Biochemist: The target is a PadR family transcriptional regulator from a Candidatus Heimdallarchaeota archaeon: MERKHPHRPMSPFRPHMPFGPKLVKELSRLVFLWTISEESEGITGYELQKNYQAKQTTVYRVLKGMEDKELLTSEETIVKGRAQRLYKITDKGNEHLVELREKWTTRIAFLTEITPFGKHPPPIFRRRSRIHDYLNKVETKEEMLEFLDEYKNHINRRKTQLESRIKHYEENLVKLDEISKKVSEKETFDQEDKEQLVQEYFK

The starting nanobody, numbered sequentially, is: EVQLVESGGGLVQTGGSLRLSCTASGSLLAFILLGWYRQVPGTQYELVAGITLFGETRYEDSVKGRFTISRDNAKNTLYLQMNSLKPEDTGMYYCAGINVLNGGASWGQGTQVTVSS

The two are predicted to dock like this:
Amino acid sequence: MERKHPHRPMSPFRPHMPFGPKLVKELSRLVFLWTISEESEGITGYELQKNYQAKQTTVYRVLKGMEDKELLTSEETIVKGRAQRLYKITDKGNEHLVELREKWTTRIAFLTEITPFGKHPPPIFRRRSRIHDYLNKVETKEEMLEFLDEYKNHINRRKTQLESRIKHYEENLVKLDEISKKVSEKETFDQEDKEQLVQEYFK
Amino acid sequence: EVQLVESGGGLVQTGGSLRLSCTASGSLLAFILLGWYRQVPGTQYELVAGITLFGETRYEDSVKGRFTISRDNAKNTLYLQMNSLKPEDTGMYYCAGINVLNGGASWGQGTQVTVSS
């Protein structure tokens, strides 16, 4: 049964994040667990904030969530006379990191596969690709729906980027036509005129 | 937000080499995927080379063996070494990545690579 097109599909706006909020949260756990697991002596939230140049509220929210799930432990310590919380990964955290790494190694790589690399972009479902290999490992309806959402978001971001580039070129052509008109109207064209054009055009 | 700034482009003869750099304003460790993309005028953007958080690299078929992606986390810099350049490598090269802590995808402004016959 063919589904009728919804009258107003959801805006694809959020072109700078190829994943929905649920997957962003999961990927944040991956990034934090990866970094913390490599610090045998532990690492503070401040060091993580500095390393990632991330908002303090974001860092501590992720850390608290992982500690609540027993993926991390923390203890107070003194750094330069100030109390700070030192975080270390637990055995449960390491097991979760392995699971996340296995899940995301293939998924992250497939983003490069769904973007055409060669001169001949294949039909998605007939191409032997990392996408095909990933889909062979999808076991649940929820995993398939997540993949499809991720893929749609990626395509929308690429579409928006292309539209922006086209607009940029169109604006440049209009500007060049205006400059051409100004030059054709000048009685003379000296070095100062040239320098002004270069600055205006190549800003 | 973490900014990405490319440099190292220019004009080079066929068979020559260039090294592109992409410097981040923050740590590269938060990028789950980093890569170099290029656009030849009139075509789509394409991934030239990518590197994951785990260090796995990928290359577009036409650049394999000629281009090498690498990252220096201490300098927060991503590199693309381009050897044996061909006219079809001409294009605008962009550094891009997915940083889930600072709003997702980041793109630089691009650096022009022009390979003359």

How does it sit?

Structural biologist: All structures here are model-generated, and the binding effects are predicted from them. The nanobody covers a largely hydrophobic, helical surface. In CDR2, Leu53 and Phe54 meet target Trp34, and Thr52 meets target Ile108. CDR1's Ser27 makes a backbone hydrogen bond with target Asn51, while CDR3's Val100 and Leu101 lie near target Leu27 and Phe32. This design is the template until a mutant improves on it.

Biochemist: What does L101Y do in CDR3?

Structural biologist: Predicted binding is weaker. Leu101 nestles against target Ser28, Phe32 and Tyr52, whereas the mutant cannot be placed reliably. A rigid ring may fit that niche poorly.

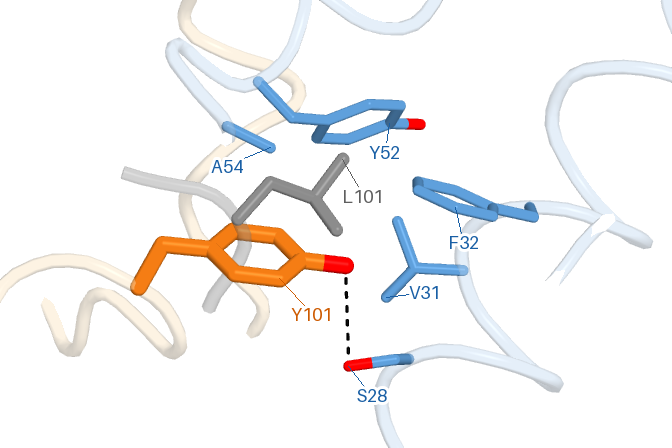
L101Y beside target Ser28, Phe32 and Tyr52, with the old side chain gray, the new one orange and target residues blue. Each close-up shows one of several predicted models, with close polar atoms joined by dashes; a bond that most other predictions lack is treated as absent in the text.

Biochemist: And F54Q/V100Y/G104T/A105Q, across CDR2 and CDR3?

Structural biologist: It is disfavored by the calculation, with no dependable binding mode. Phe54 lies against target Leu30, Trp34, Arg101 and Thr105, so losing its ring could be costly, but the three CDR3 mutations may contribute too.

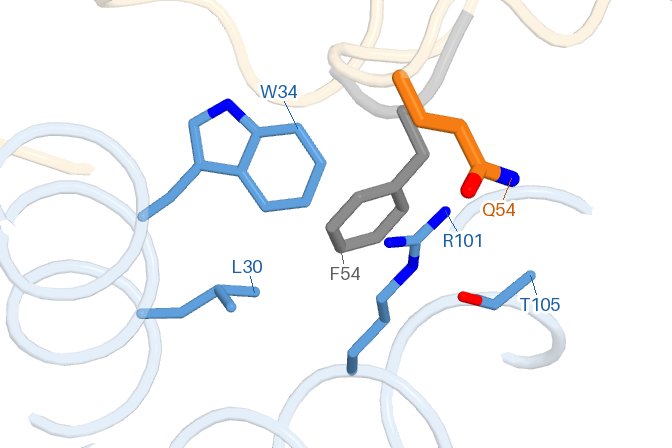
F54Q laid onto the template's pose, near target Leu30, Trp34, Arg101 and Thr105.

Biochemist: How about L29W/T52M/L53R/L101F?

Structural biologist: Predicted affinity decreases, and the placement is uncertain. Larger residues replace Thr52 beside target Ile108 and Leu101 beside target Phe32, while a charge arrives next to target Trp34. Crowding is plausible, though no single mutation can be blamed.

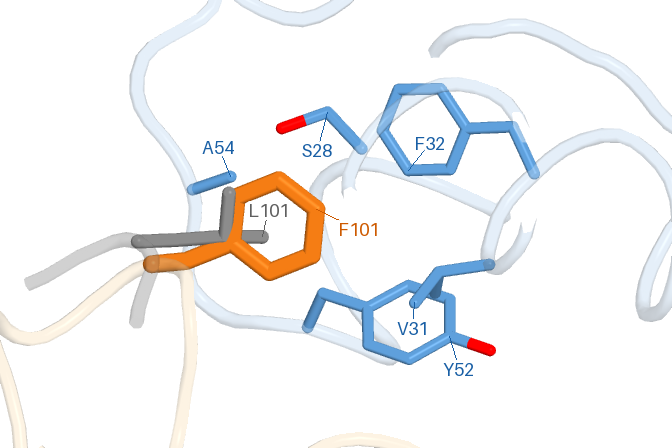
L101F near target Ser28, Phe32 and Tyr52.

Biochemist: What happens with N102F in CDR3?

Structural biologist: Predicted binding is essentially unchanged. Asn102 hydrogen-bonds to the backbone of target Tyr52 and Gln53; phenylalanine finds no lasting partner, and the nanobody repositions. Those bonds seem dispensable, perhaps because water can satisfy the same groups.

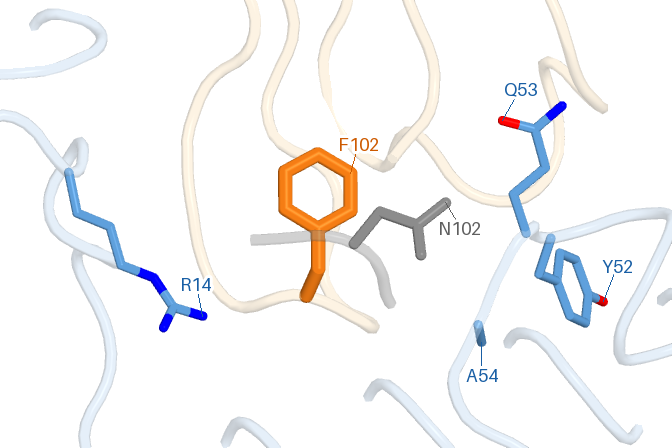
N102F near target Tyr52, Gln53 and Ala54.

Biochemist: What about G26T/I32V/L53W/V100H, touching every CDR?

Structural biologist: It is a poorer predicted binder. Trp53 adds contact with target Val31, and His100 hydrogen-bonds to target Ser28 through backbone. But residue 32 trades target Phe19 for Leu27, and CDR1 loses its bond to target Asn51 and Ala30's contact with target Tyr52. The losses may outweigh the gains.

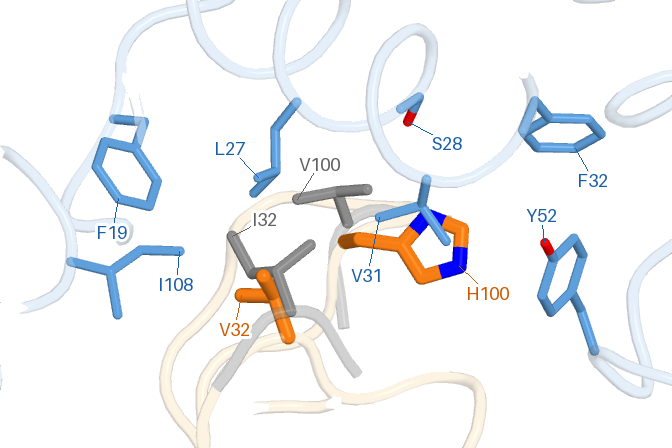
V100H and I32V among target Phe19, Leu27, Ser28, Val31 and Tyr52.

Biochemist: Suppose the mutation is L101K.

Structural biologist: Predicted binding is reduced. Lysine leaves the leucine's niche and only grazes target Val24, and the displaced nanobody loses its bond to target Asn51. Burying a charge beside target Phe32 is probably expensive, so this site seems to suit a moderate, uncharged aliphatic residue.

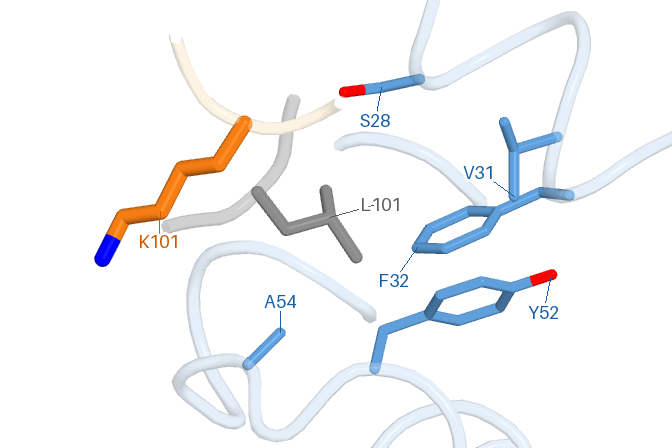
L101K near target Ser28, Phe32 and Tyr52.

Biochemist: And A105L, farther along CDR3?

Structural biologist: Predicted affinity stays about level. Alanine brushes target His16, while leucine reaches target Phe117. That loop contact brings no evident benefit.

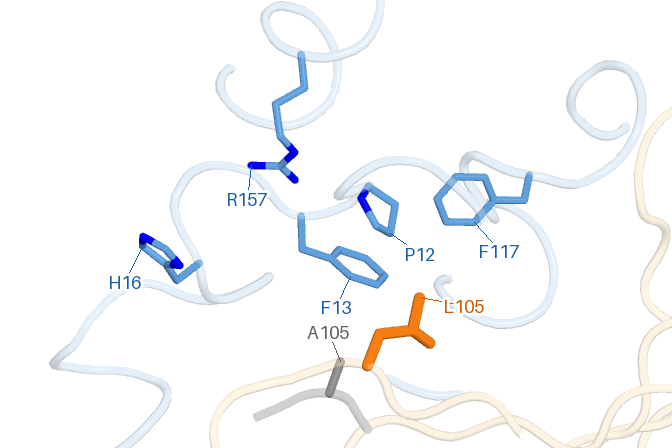
A105L near target His16 and Phe117.

Biochemist: What if it comes as I32L/I98L/G104S/A105L?

Structural biologist: The calculation disfavors that combination. Leu98 takes over target Phe19 from residue 32, which now only skims target Leu27 and Leu30. Glu56 gains a hydrogen bond to target Thr105, but Phe54 loses that neighbor and Leu33 leaves target Thr112. Even swapping isomers changes shape, which may loosen the fit.

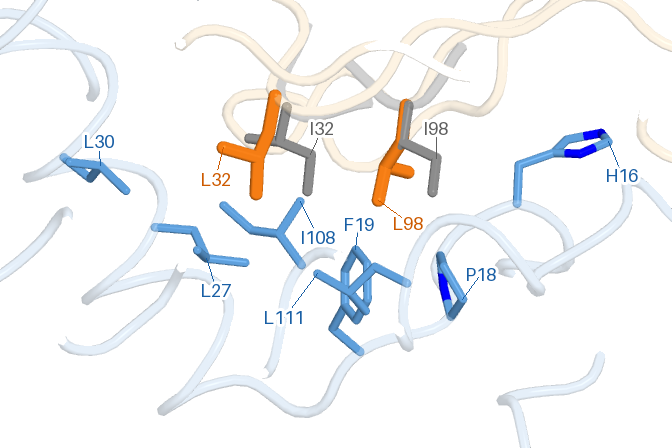
I98L and I32L near target Pro18, Phe19, Leu27 and Leu30, with the old binder laid onto the new pose.

Biochemist: How does L29A/I32Y/L53R/A105P fare?

Structural biologist: Predicted binding is much weaker, and no trustworthy arrangement emerges. Tyrosine replaces the isoleucine touching target Phe19, arginine replaces the leucine against target Trp34, and proline constrains the CDR3 backbone. Any of these could disturb the interface.

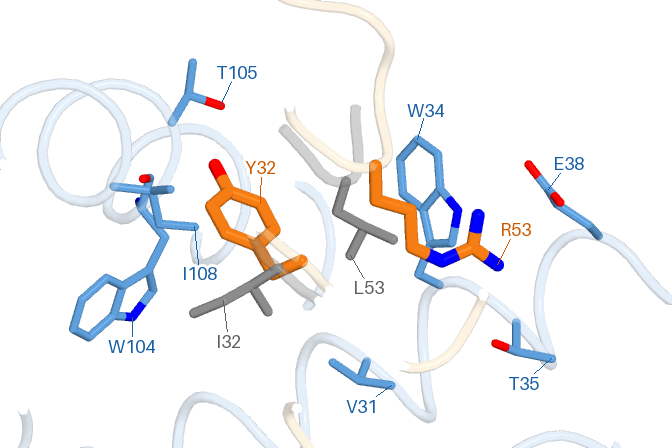
I32Y and L53R laid onto the template's pose, near target Val31, Trp34 and Ile108.

Biochemist: And S27G/A30G/V100Y/N102D, in CDR1 and CDR3?

Structural biologist: Predicted affinity falls. Tyr100 spreads across target Phe19, Val24, Leu27 and Val31 and hydrogen-bonds to target Tyr52. However, the glycines give up CDR1's earlier contacts with target Asn51 and Tyr52, and Leu101 leaves target Ser28 and Phe32. Glycine's flexibility may also make the loop costlier to order.

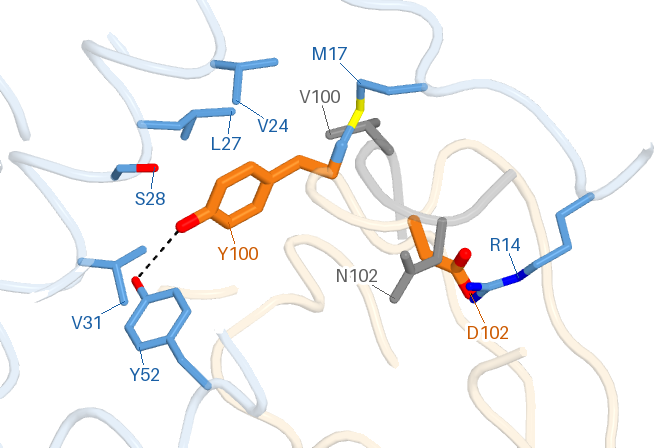
V100Y and N102D near target Met17, Leu27 and Tyr52, with the old binder laid onto the new pose.

Biochemist: What does F54N do alone?

Structural biologist: It gives a poorer predicted binder with an unresolved position. A small polar amide presumably cannot replace the ring's broad contact with target Leu30, Trp34 and Arg101, which also fits the mutant containing F54Q.

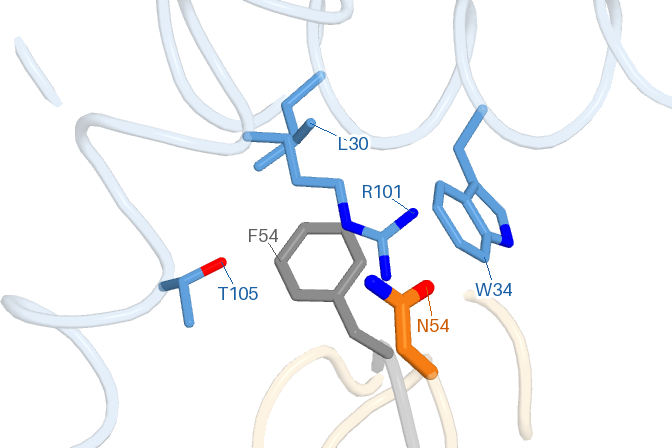
F54N laid onto the template's pose, near target Leu30, Trp34, Arg101 and Thr105.

Biochemist: And next door, L53E?

Structural biologist: Predicted binding is reduced. Glutamate still touches target Trp34, but the nanobody moves and Arg58 loses target Ala109. A carboxylate probably pays to shed water against this nonpolar surface; both arginine-containing mutants here are also consistent with charge being unwelcome.

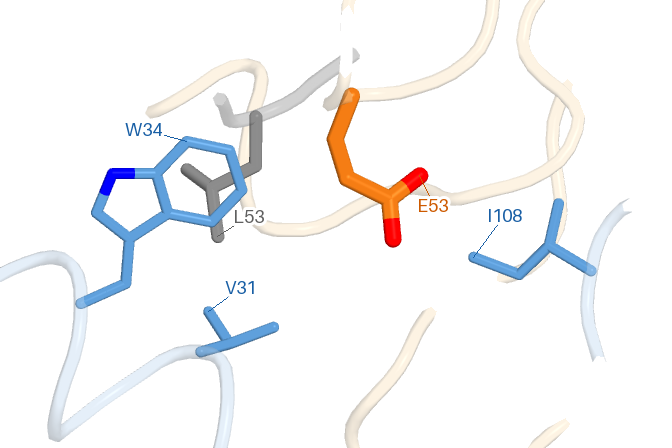
L53E near target Val31, Trp34 and Ile108.

Biochemist: What about T52I, also in CDR2?

Structural biologist: It is disfavored by the calculation. Isoleucine keeps threonine's contact with target Ile108, but the interface rearranges: Leu33 trades target Leu111 for Phe117, and Ile98 loses target Pro18. Space may be tight, or the hydroxyl may support the loop.

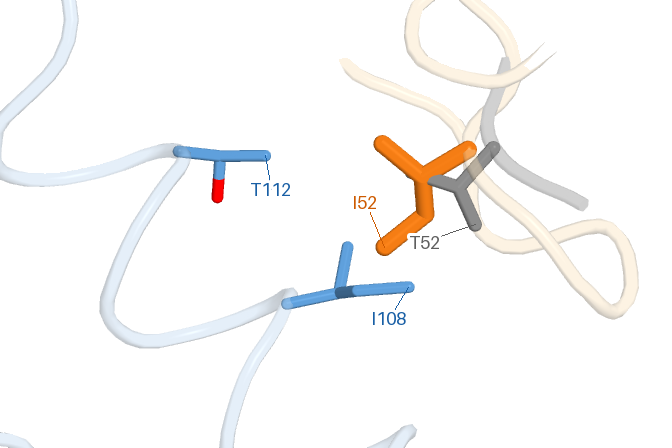
T52I near target Ile108 and Thr112, with the old binder laid onto the new pose.

Biochemist: What does L53W do by itself?

Structural biologist: Predicted binding is stronger, making this the new template. Leucine rests against target Trp34, whereas tryptophan also reaches Leu27, Leu30, Val31 and Ile108, probably burying more hydrophobic surface. As the nanobody resettles, Leu29 gains target Trp34 and Tyr52, though Leu33 loses target Leu111 and Thr112. In the earlier combination, the accompanying mutations apparently masked this benefit.

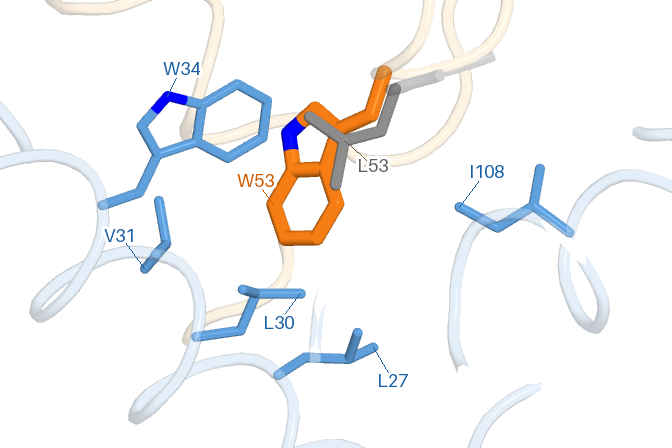
L53W among target Leu27, Leu30, Val31, Trp34 and Ile108, with the old binder laid onto the new pose.

Biochemist: On that template, how does L33H/T52L/G103K/G104L do?

Structural biologist: Predicted affinity decreases. Leu52 extends to target Ala109 and Thr112, but His33 has only a faint hold on target Phe117, and Ile32 loses target Leu27 and Trp104. Lys103 and Leu104 merely skirt target Met17. The added bulk may displace better contacts.

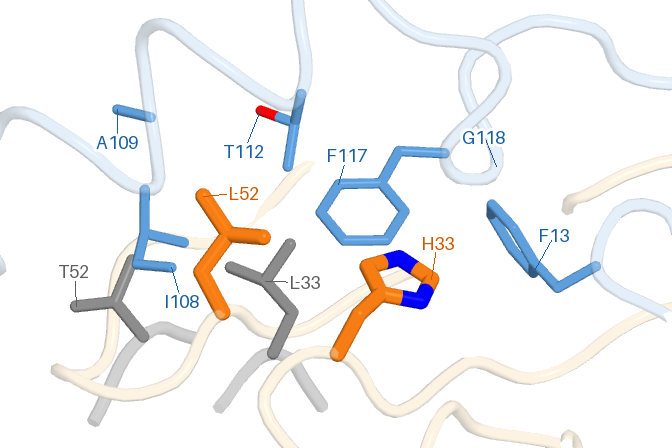
T52L and L33H near target Ile108, Ala109, Thr112 and Phe117.

Biochemist: And L29V/I32Y/L33Y/A105G, mostly in CDR1?

Structural biologist: It is a far poorer predicted binder, without a credible placement. In the template, Ile32 sits among target Phe19, Leu27, Trp104 and Ile108, where tyrosine may not fit. Both mutants containing I32Y fare very badly, although neither isolates it.

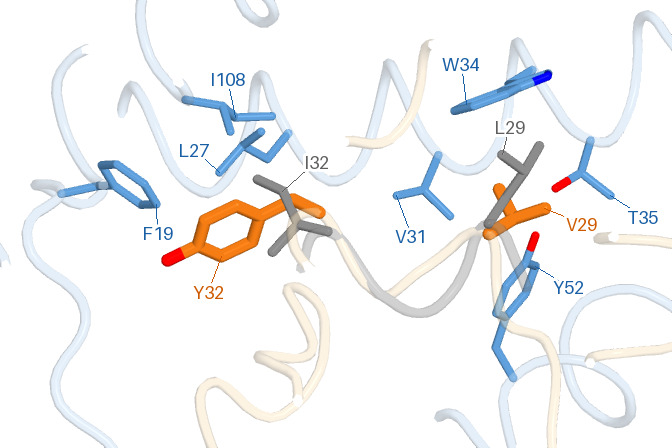
I32Y and L29V near target Phe19, Leu27, Trp34, Tyr52 and Ile108.

Biochemist: What about L33I/W53L/E56I/G103F?

Structural biologist: Predicted binding is improved, and this becomes the template. Ile33 keeps target Phe117, while restored Leu53 retreats to target Trp34. Ile56 settles against target Ala109, which glutamate only brushed. Phe103 covers target Met17, Phe19, Val24 and Leu27, a patch that glycine left largely open. These hydrophobic additions plausibly outweigh losing the tryptophan, but their separate contributions are unknown.

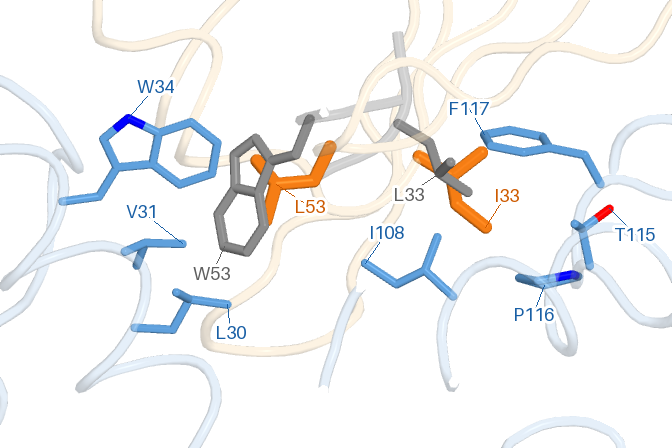
W53L and L33I near target Val31, Trp34, Ile108 and Phe117.

Biochemist: Which design is best overall?

Structural biologist: That one, which differs from the start by L33I/E56I/G103F. Its predicted binding is far stronger than the starting design's, although the modelled interface is only moderately confident. Its sequence is: EVQLVESGGGLVQTGGSLRLSCTASGSLLAFIILGWYRQVPGTQYELVAGITLFGITRYEDSVKGRFTISRDNAKNTLYLQMNSLKPEDTGMYYCAGINVLNFGASWGQGTQVTVSS

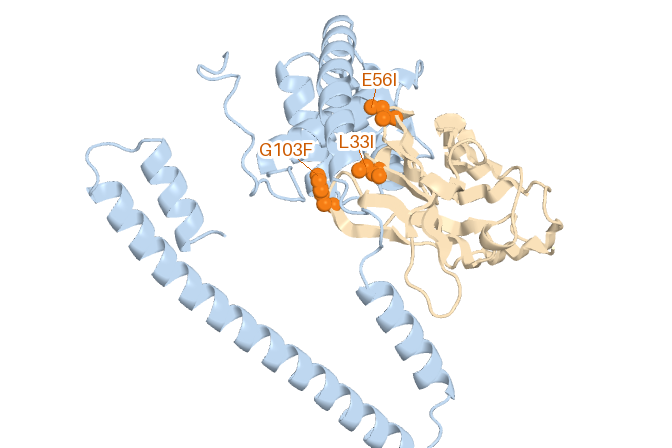
The final complex, with the target pale blue, the binder pale orange and side chains that differ from the start as orange spheres.

Biochemist: So what does this target want from a binder?

Structural biologist: The predictions favor well-fitted hydrophobic side chains. In CDR2, that means aromatic Phe54 against target Leu30, Trp34 and Arg101, leucine or tryptophan at 53 beside target Trp34, and small Thr52 against target Ile108. CDR3's Leu101 is favored over tyrosine or lysine near target Ser28. On evidence from combinations only, they also favor keeping Ile32 near target Phe19 and Leu27, preserving Ser27's backbone bond to target Asn51, and using Ile33, Ile56 and Phe103 to cover target Phe117, Ala109 and the Met17 to Leu27 patch, respectively.

They disfavor charge at binder positions 53 and 101, polar amides at 54, extra bulk at 52 and probably tyrosine at 32. The hydrophobic substitutions at 102 and 105 offer little on their own, and a new contact seems worthwhile only when the rest of the interface still fits.